Substitutions in a minibinder against galactoside O-acetyltransferase

The target is galactoside O-acetyltransferase from Actinomycetes: MNGMTAVQNAMRLRDALYTSVVRGGFASFGAGSRIMLPFRAGNPQMVSVGSHVLIGPSSWFMVPRLDGPGPVIHLHDRVRMNQTSITAVREVVIEEAVELARGVYISDHMHGFDDPHTPIRDQPLVRVAPVRVERGAWLGQNVVVMPGVTIGAGAVVGANSVVTRDIPARTVAVGAPARVIRELVP

The starting binder is: FFSLDDVLEILENIIEEEPDESEFDRVFKELLKILDEYVKDFEKNGGKDANIIKALVEFKKKLAKVENLLDLKIAIFEFVDQLLEYSS

Modelled complex:
């Protein structure tokens, strides 16, 4: 027996078993989708997962507040991710066939910071605006997506970018803050 | 003869079929047969790995208490997790 093969088979079985046990805790969880361990979710009943979605290792979905209508995280069909953090209180939508590289962070909210006399962590979550990553977009490694951003269909966001504003469909954006550097063929 | 790798692949295929509770008796009997064949091959080939023996003993204890697919999946999960712990 090859030691690497045995470990890989054991890890696949563990992931399949985990997925089988936990899928009913989601708002929806489509056929052919898989969660790979390690994985953590806060309030997974607020997360909707389509079909053939791959949630790769070290991904985290955090819904810290349940006072809005749910679900608030929507992963459409054929989405792929690894080591991705998504936190939402209102709406984050990842459309079909989007690929999120390792280390992507997406949030639809942040703490307010207007009160100079209160630590920021004690200020309320007041900057809430929906996020959408449209069909077929590709986000590079360690991309950060800020509240209120739409990343257009088929857009490419370069590694280590911080997206603070909308990115048009079929463009390449890079940087912190991200800026469009190229248009792709439509 | 069955290797551990063969057992793990067969179990993965069974789980990915997404059996329902009406299939529990079939799935449980199939697992017990696979496990029995593996244990026989392990013992026949002089298997003395204390960690594997410990994992098999714990797995058999958990299987004796299994009453449904959820119990079975948890028992298999814990067995696999124990094997991974020993391999690290």
């Amino acid at each position: 027996m090859n030691g690497m093969t045995a470990v890989q088979n054991a890890m696949r079985l563990r992931d399949a078993l985990y997925t089988s046990v936990v899928r009913g805790g989601f708002a929806s969880f489509g056929a052919g989708s898989r969660i790979m361990l390690p994985f953590r979710a806060g309030n997974p009943q607020m997360v909707s997962v389509g079909s053939h979605v791959l949630i790769g290792p070290s991904s985290w979905f955090m819904v810290p507040r349940l006072d809005g209508p749910g679900p608030v995280i929507h992963l459409h069909d054929r989405v792929r991710m690894n080591q991705t953090s998504i936190t939402a209180v209102r709406e984050v939508v990842i459309e079909e066939a989007v690929e999120l590289a390792r280390g992507v962070y997406i949030s639809d909210h942040m703490h307010g910071f207007d009160d100079p006399h209160t630590p920021i962590r004690d200020q309320p979550l007041v900057r809430v605006a929906p996020v959408r990553v449209e069909r077929g977009a590709w986000l590079g490694q360690n991309v950060v997506v800020m509240p209120g951003v739409t990343i257009g269909a088929g857009a490419v966001v370069g590694a280590n970018s911080v997206v603070t504003r909308d990115i048009p469909a079929r463009t390449v954006a890079v940087g912190a803050p991200a800026r469009v550097i190229r248009e792709l063929v439509p | 003869f069955f290797s551990l790798d063969d057992v793990l692949e067969i179990l993965e295929n069974i789980i990915e079929e997404e059996p329902d509770e009406s299939e529990f008796d079939r799935v449980f009997k199939e697992l017990l047969k696979i496990l029995d064949e593996y244990v026989k091959d392990f013992e026949k080939n002089g298997g003395k790995d204390a960690n594997i023996i410990k994992a098999l003993v714990e797995f058999k204890k958990k299987l004796a208490k299994v009453e449904n697919l959820l119990d079975l999946k948890i028992a298999i999960f814990e067995f696999v997790d124990q094997l991974l712990e020993y391999s690290s």

All structures here are predicted, and every effect on binding is computed from them rather than measured.

Is my colleague right that changing binder Phe77 to Tyr weakens binding? No, predicted binding is comparable. On the binder's fourth helix, Phe77 rests against target Arg14, Leu17, Tyr18 and Leu37. Tyr keeps only Arg14 and Leu17, suggesting that the other contacts are dispensable. The starting binder remains the working design.

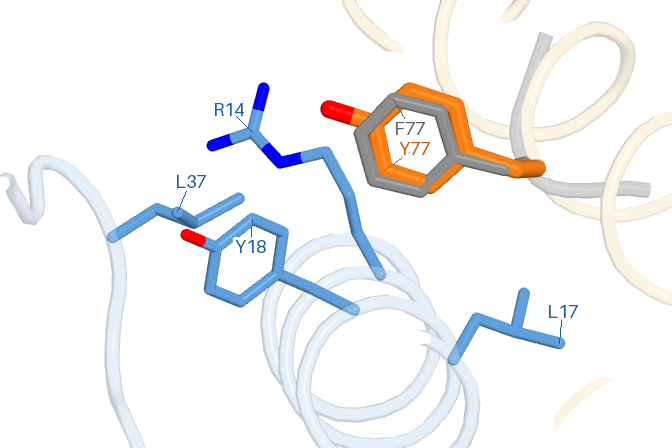
Binder Phe77 (gray, old side chain) to Tyr (orange, new side chain), with target Arg14, Leu17, Tyr18 and Leu37 (blue). Dashes in these pictures mark polar contacts in a single prediction; some don't hold up in repeat predictions, and the text doesn't count them.

Can you tell me whether changing binder Leu4 to Tyr, Asp5 to Glu, Lys73 to Ser and Asp81 to Asn affects binding? It seems to: predicted binding weakens, so the set is dropped. Asp5 and Lys73 originally hydrogen-bond to target Asn9 and Ser20, respectively, and Asp81 forms a salt bridge with target Arg14. Neutral Asn cannot form that bridge, but this design has no reliable placement, and no single substitution can be blamed.

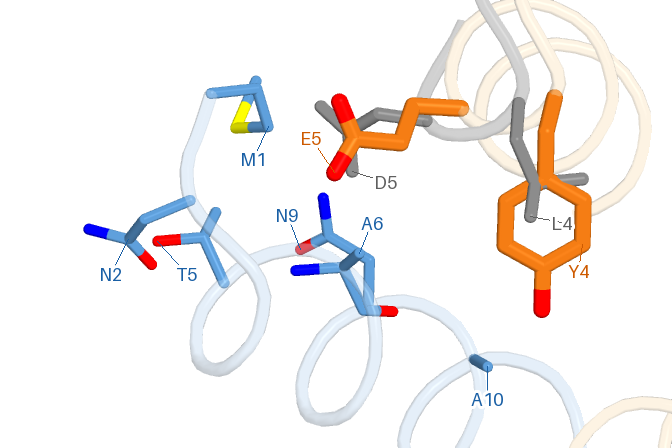
Binder Asp5 to Glu and Leu4 to Tyr, with target Met1, Ala6 and Asn9.

Does changing binder Glu16 to Leu sacrifice binding strength? No, predicted strength is preserved. On the first helix, Glu16 forms a salt bridge with target Arg34, whereas Leu only grazes target Ala16. Binder Glu12 also loses its bridge to Arg34, so pairing with that charge appears optional. The working design is unchanged.

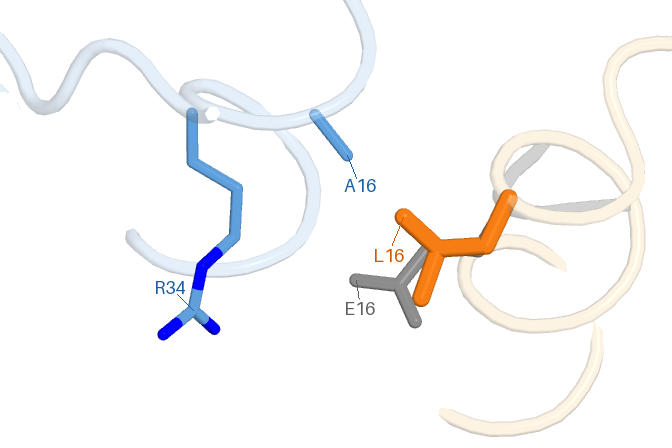
Binder Glu16 to Leu, with target Ala16 and Arg34.

Would you keep or drop a design changing binder Leu8 to Val, Leu11 to Ile, Glu12 to Asp and Leu70 to Ala? Drop it; modelled binding suffers. The original leucines cover target Asn9, Ala10, Leu13 and Val21, while Glu12 pairs with target Arg12 and Arg34. Shorter or differently branched side chains may reach these poorly, though the new arrangement is too uncertain to tell.

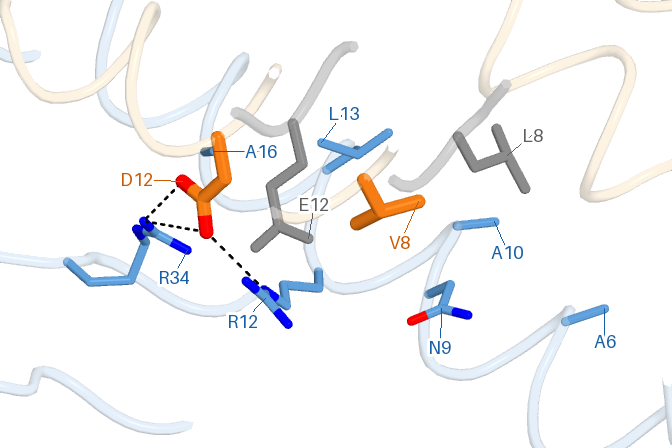
Binder Glu12 to Asp and Leu8 to Val, with target Asn9, Ala10, Arg12, Leu13 and Arg34.

Could changing binder Glu16 to Ala give a tighter hold on the target? No, the predicted hold is looser, and Glu stays. Ala cannot bridge to target Arg34, and the binder finds no dependable position. Since Leu gives up that bridge harmlessly, Ala's small size may matter more than the missing charge.

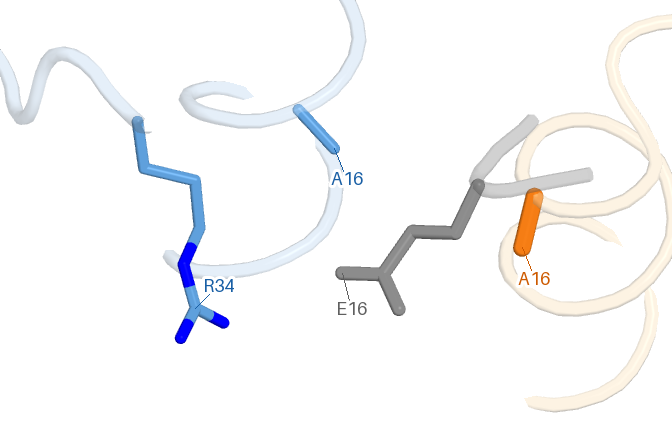
Binder Glu16 to Ala, with target Ala16 and Arg34.

What is the expected affinity change on taking binder Glu23 to Asp, Leu70 to Gln, Lys73 to Leu and Phe77 to Leu? An increase is predicted, making this the working design. Gln70 replaces a nonpolar contact with target Val21 with a hydrogen bond to its backbone. Leu73 touches target Ser20 without Lys's hydrogen bond, Leu77 retains target Arg14 and Leu17, and position 23, on the second helix, makes no lasting contact either way.

Elsewhere, binder Leu8 trades target Asn9 for Leu13, binder Glu18 bonds to the backbone of target Gly32, and binder Ile74 meets target Val21. Binder Glu12 loses its packing against target Arg12 and its bridge to Arg34. The gain cannot be assigned to any one substitution.

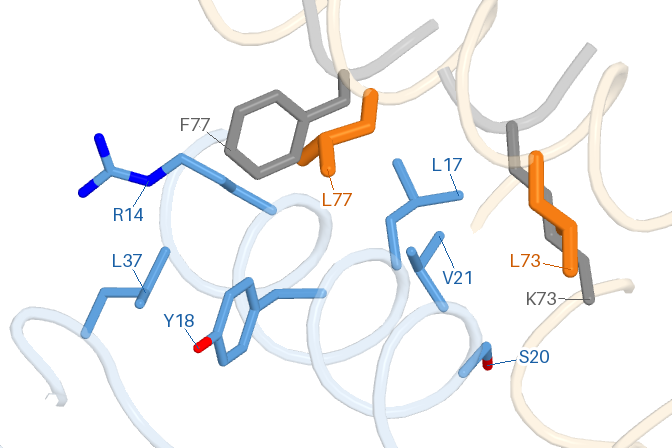
Binder Phe77 to Leu and Lys73 to Leu, with target Arg14, Leu17, Tyr18, Ser20 and Val21.

Is it true, as my colleague thinks, that changing binder Glu16 to Asn makes binding poorer? No, it is predicted to bind more strongly, and Asn is carried forward. A hydrogen bond replaces the salt bridge to target Arg34, and binder Gln70 settles against target Val21. Together with Leu and Ala, tested on the earlier working design, this suggests that position 16 benefits from some bulk and a neutral polar group.

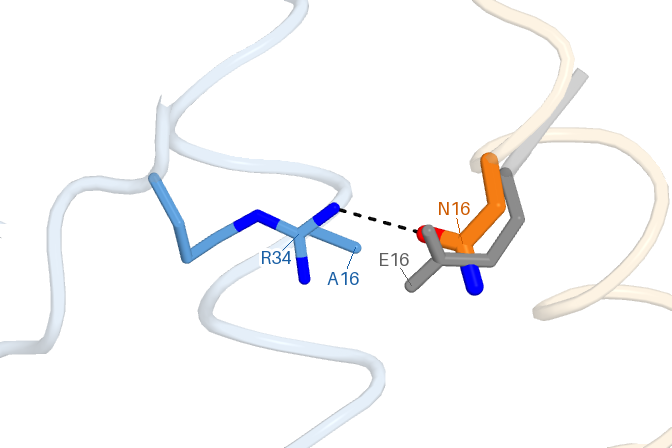
Binder Glu16 to Asn, with target Ala16 and Arg34.

Does changing binder Leu8 to Phe affect binding? It seems to: computed binding improves, and Phe joins the working design. This first-helix position keeps target Ala10 and Leu13 and adds Asn9, so the broad ring probably covers the target helix more fully.

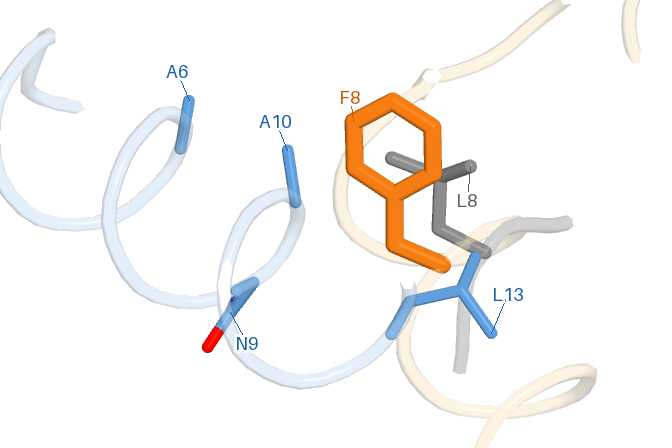
Binder Leu8 to Phe, with target Ala6, Asn9, Ala10 and Leu13.

Does changing binder Glu18 to Phe sacrifice binding strength? Yes, the predicted loss is large, so Glu stays. From a loop, Glu18 forms a salt bridge with target Arg23, lies against Ala31 and hydrogen-bonds to the Gly32 backbone. A Phe side chain can supply neither polar interaction, a likely cause, although this design cannot be placed with confidence.

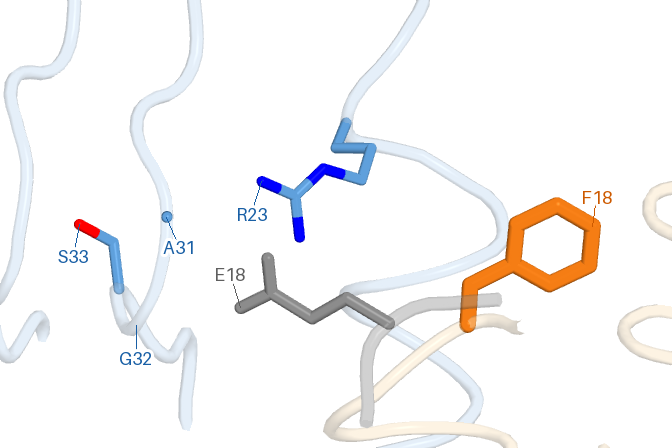
Binder Glu18 to Phe, overlaid on the earlier design's pose, with target Arg23, Ala31, Gly32 and Ser33.

Would you keep or drop the substitution of binder Leu73 to Arg? Drop it; predicted binding suffers. On the fourth helix, Leu73 now only brushes target Leu17, Ser20 and Val21. Arg lies against the latter two and hydrogen-bonds to Ser20, so the contacts do not explain the loss.

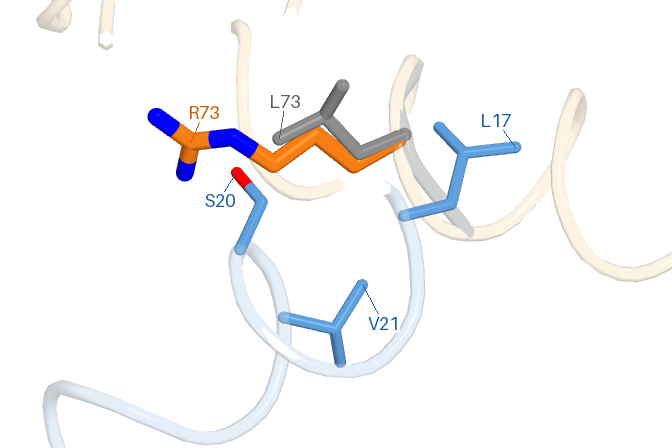
Binder Leu73 to Arg, with target Leu17, Ser20 and Val21.

Could changing binder Ile76 to Leu give a tighter hold? Yes, the modelled hold is tighter, and Leu enters the working design. Both side chains meet target Leu17 from the fourth helix. The unchanged contact offers no explanation, though Leu generally suits a helix better than Ile, which branches close to the backbone.

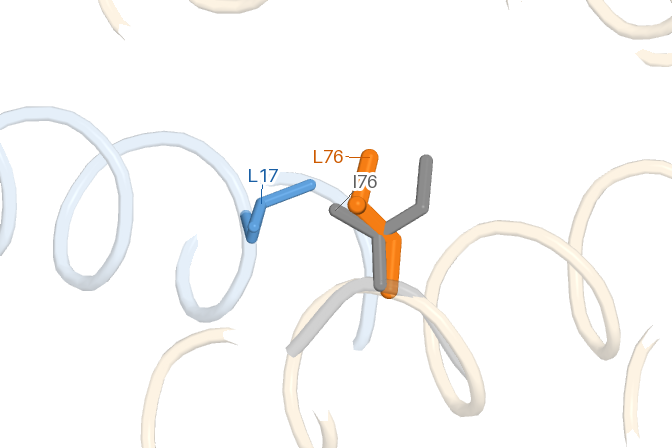
Binder Ile76 to Leu, with target Leu17.

What is the expected affinity change for binder Leu73 to Ala? A predicted decrease, so Leu stays. Both only skim target Leu17, Ser20 and Val21. Binder Leu77 gains target Tyr18, while binder Asp5 loses target Ala6. These shifts give no clear cause, but with Arg also worse, a medium-sized nonpolar residue may fit best.

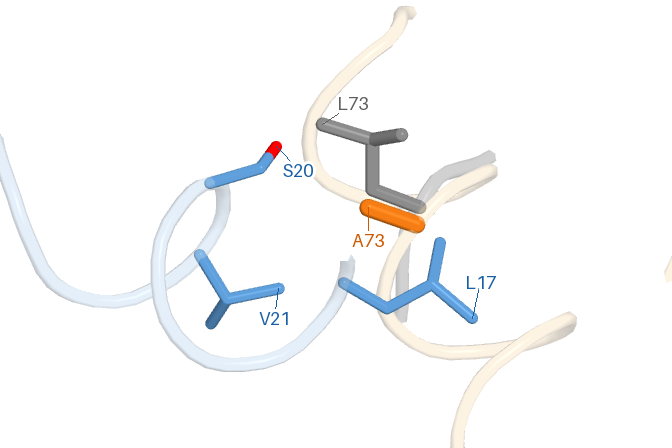
Binder Leu73 to Ala, with target Leu17, Ser20 and Val21.

Is my colleague right to expect poorer binding from binder Ile74 to Lys? No, computed binding is comparable. Either residue reaches target Val21 from the fourth helix, with Lys's hydrocarbon stem presumably standing in for Ile. The working design keeps Ile.

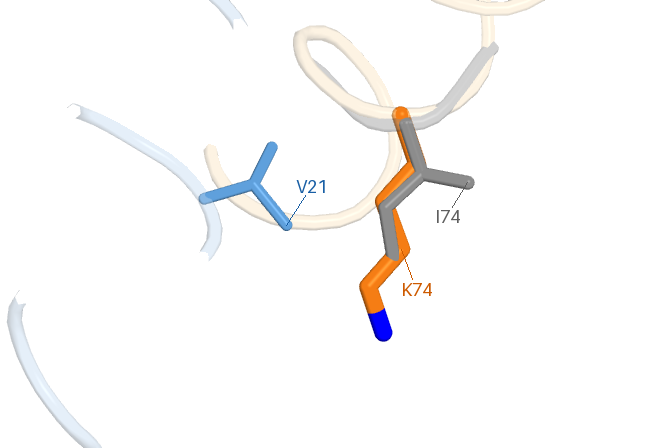
Binder Ile74 to Lys, with target Val21.

Can you tell me whether changing binder Glu78 to Ala affects binding? In the prediction, it doesn't appear to. Neither residue at this fourth-helix position consistently touches the target, and a new contact between binder Leu77 and target Tyr18 brings no evident benefit. Glu stays.

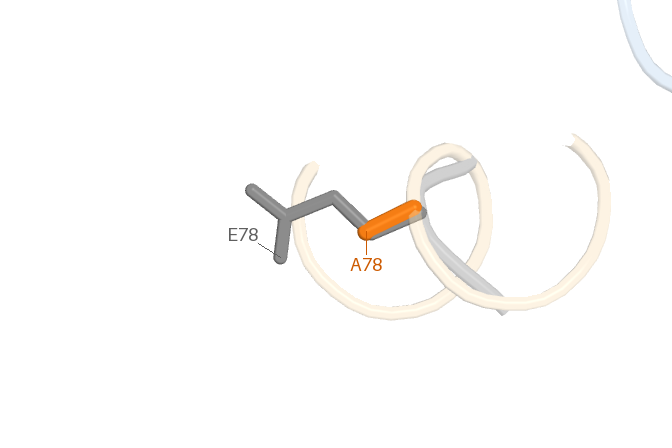
Binder Glu78 to Ala, with no target residue close enough to draw.

Does changing binder Leu11 to Ala, Glu12 to Asn, Leu76 to Tyr and Val80 to Pro sacrifice binding strength? Yes, predicted strength falls sharply, and the set is dropped. The binder shifts position. Ala11 still touches target Leu13, and Asn12 exchanges the salt bridge to target Arg12 for hydrogen bonds to the backbone of Asn9 and Leu13. Tyr76 extends beyond target Leu17 to Ala10, Leu13 and Arg14, the patch that Val80 covers and Pro vacates. Binder Gln70 loses its hydrogen bond, and neighboring contacts rearrange. Proline may distort the fourth helix, but its effect is not isolated.

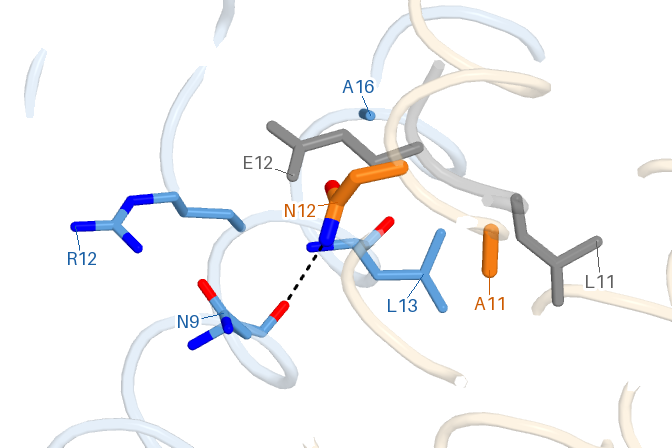
Binder Glu12 to Asn and Leu11 to Ala, with target Asn9, Arg12, Leu13 and Ala16.

The best design, predicted to bind far better than the start, carries Phe8, Asn16, Asp23, Gln70, Leu73, Leu76 and Leu77: FFSLDDVFEILENIINEEPDESDFDRVFKELLKILDEYVKDFEKNGGKDANIIKALVEFKKKLAKVENLQDLLIALLEFVDQLLEYSS

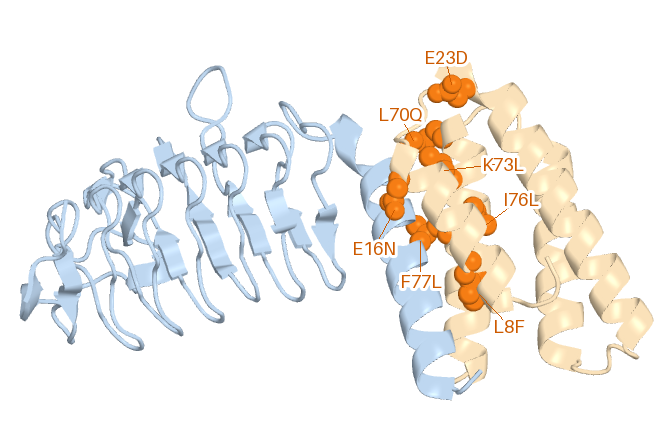
The final complex, with the target pale blue, the binder pale orange and side chains that differ from the start as orange spheres.

The predictions favor a nonpolar binder face along the target helix bearing Ala10, Leu13, Leu17 and Val21. The binder's first helix supplies Phe8, Leu11 and Ile15, and its fourth supplies Ile74, Leu76, Leu77, Val80 and Leu84. Single substitutions support an aromatic ring at position 8, Leu over Ile at 76, and Leu over Arg or Ala at 73.

Around that face, the favored design places acidic Glu12, Glu18 and Asp81 opposite target Arg12, Arg23 and Arg14, respectively; only Glu18 is tested alone. Binder Asp5, Asn16 and Gln70 hydrogen-bond to target Asn9, Arg34 and the Val21 backbone. Binder positions 74, 77 and 78 tolerate the single substitutions tried. The predictions argue against Phe at 18 and Ala at 16 and, less certainly because those substitutions come in groups, against shortening several interface side chains or putting proline in the fourth helix.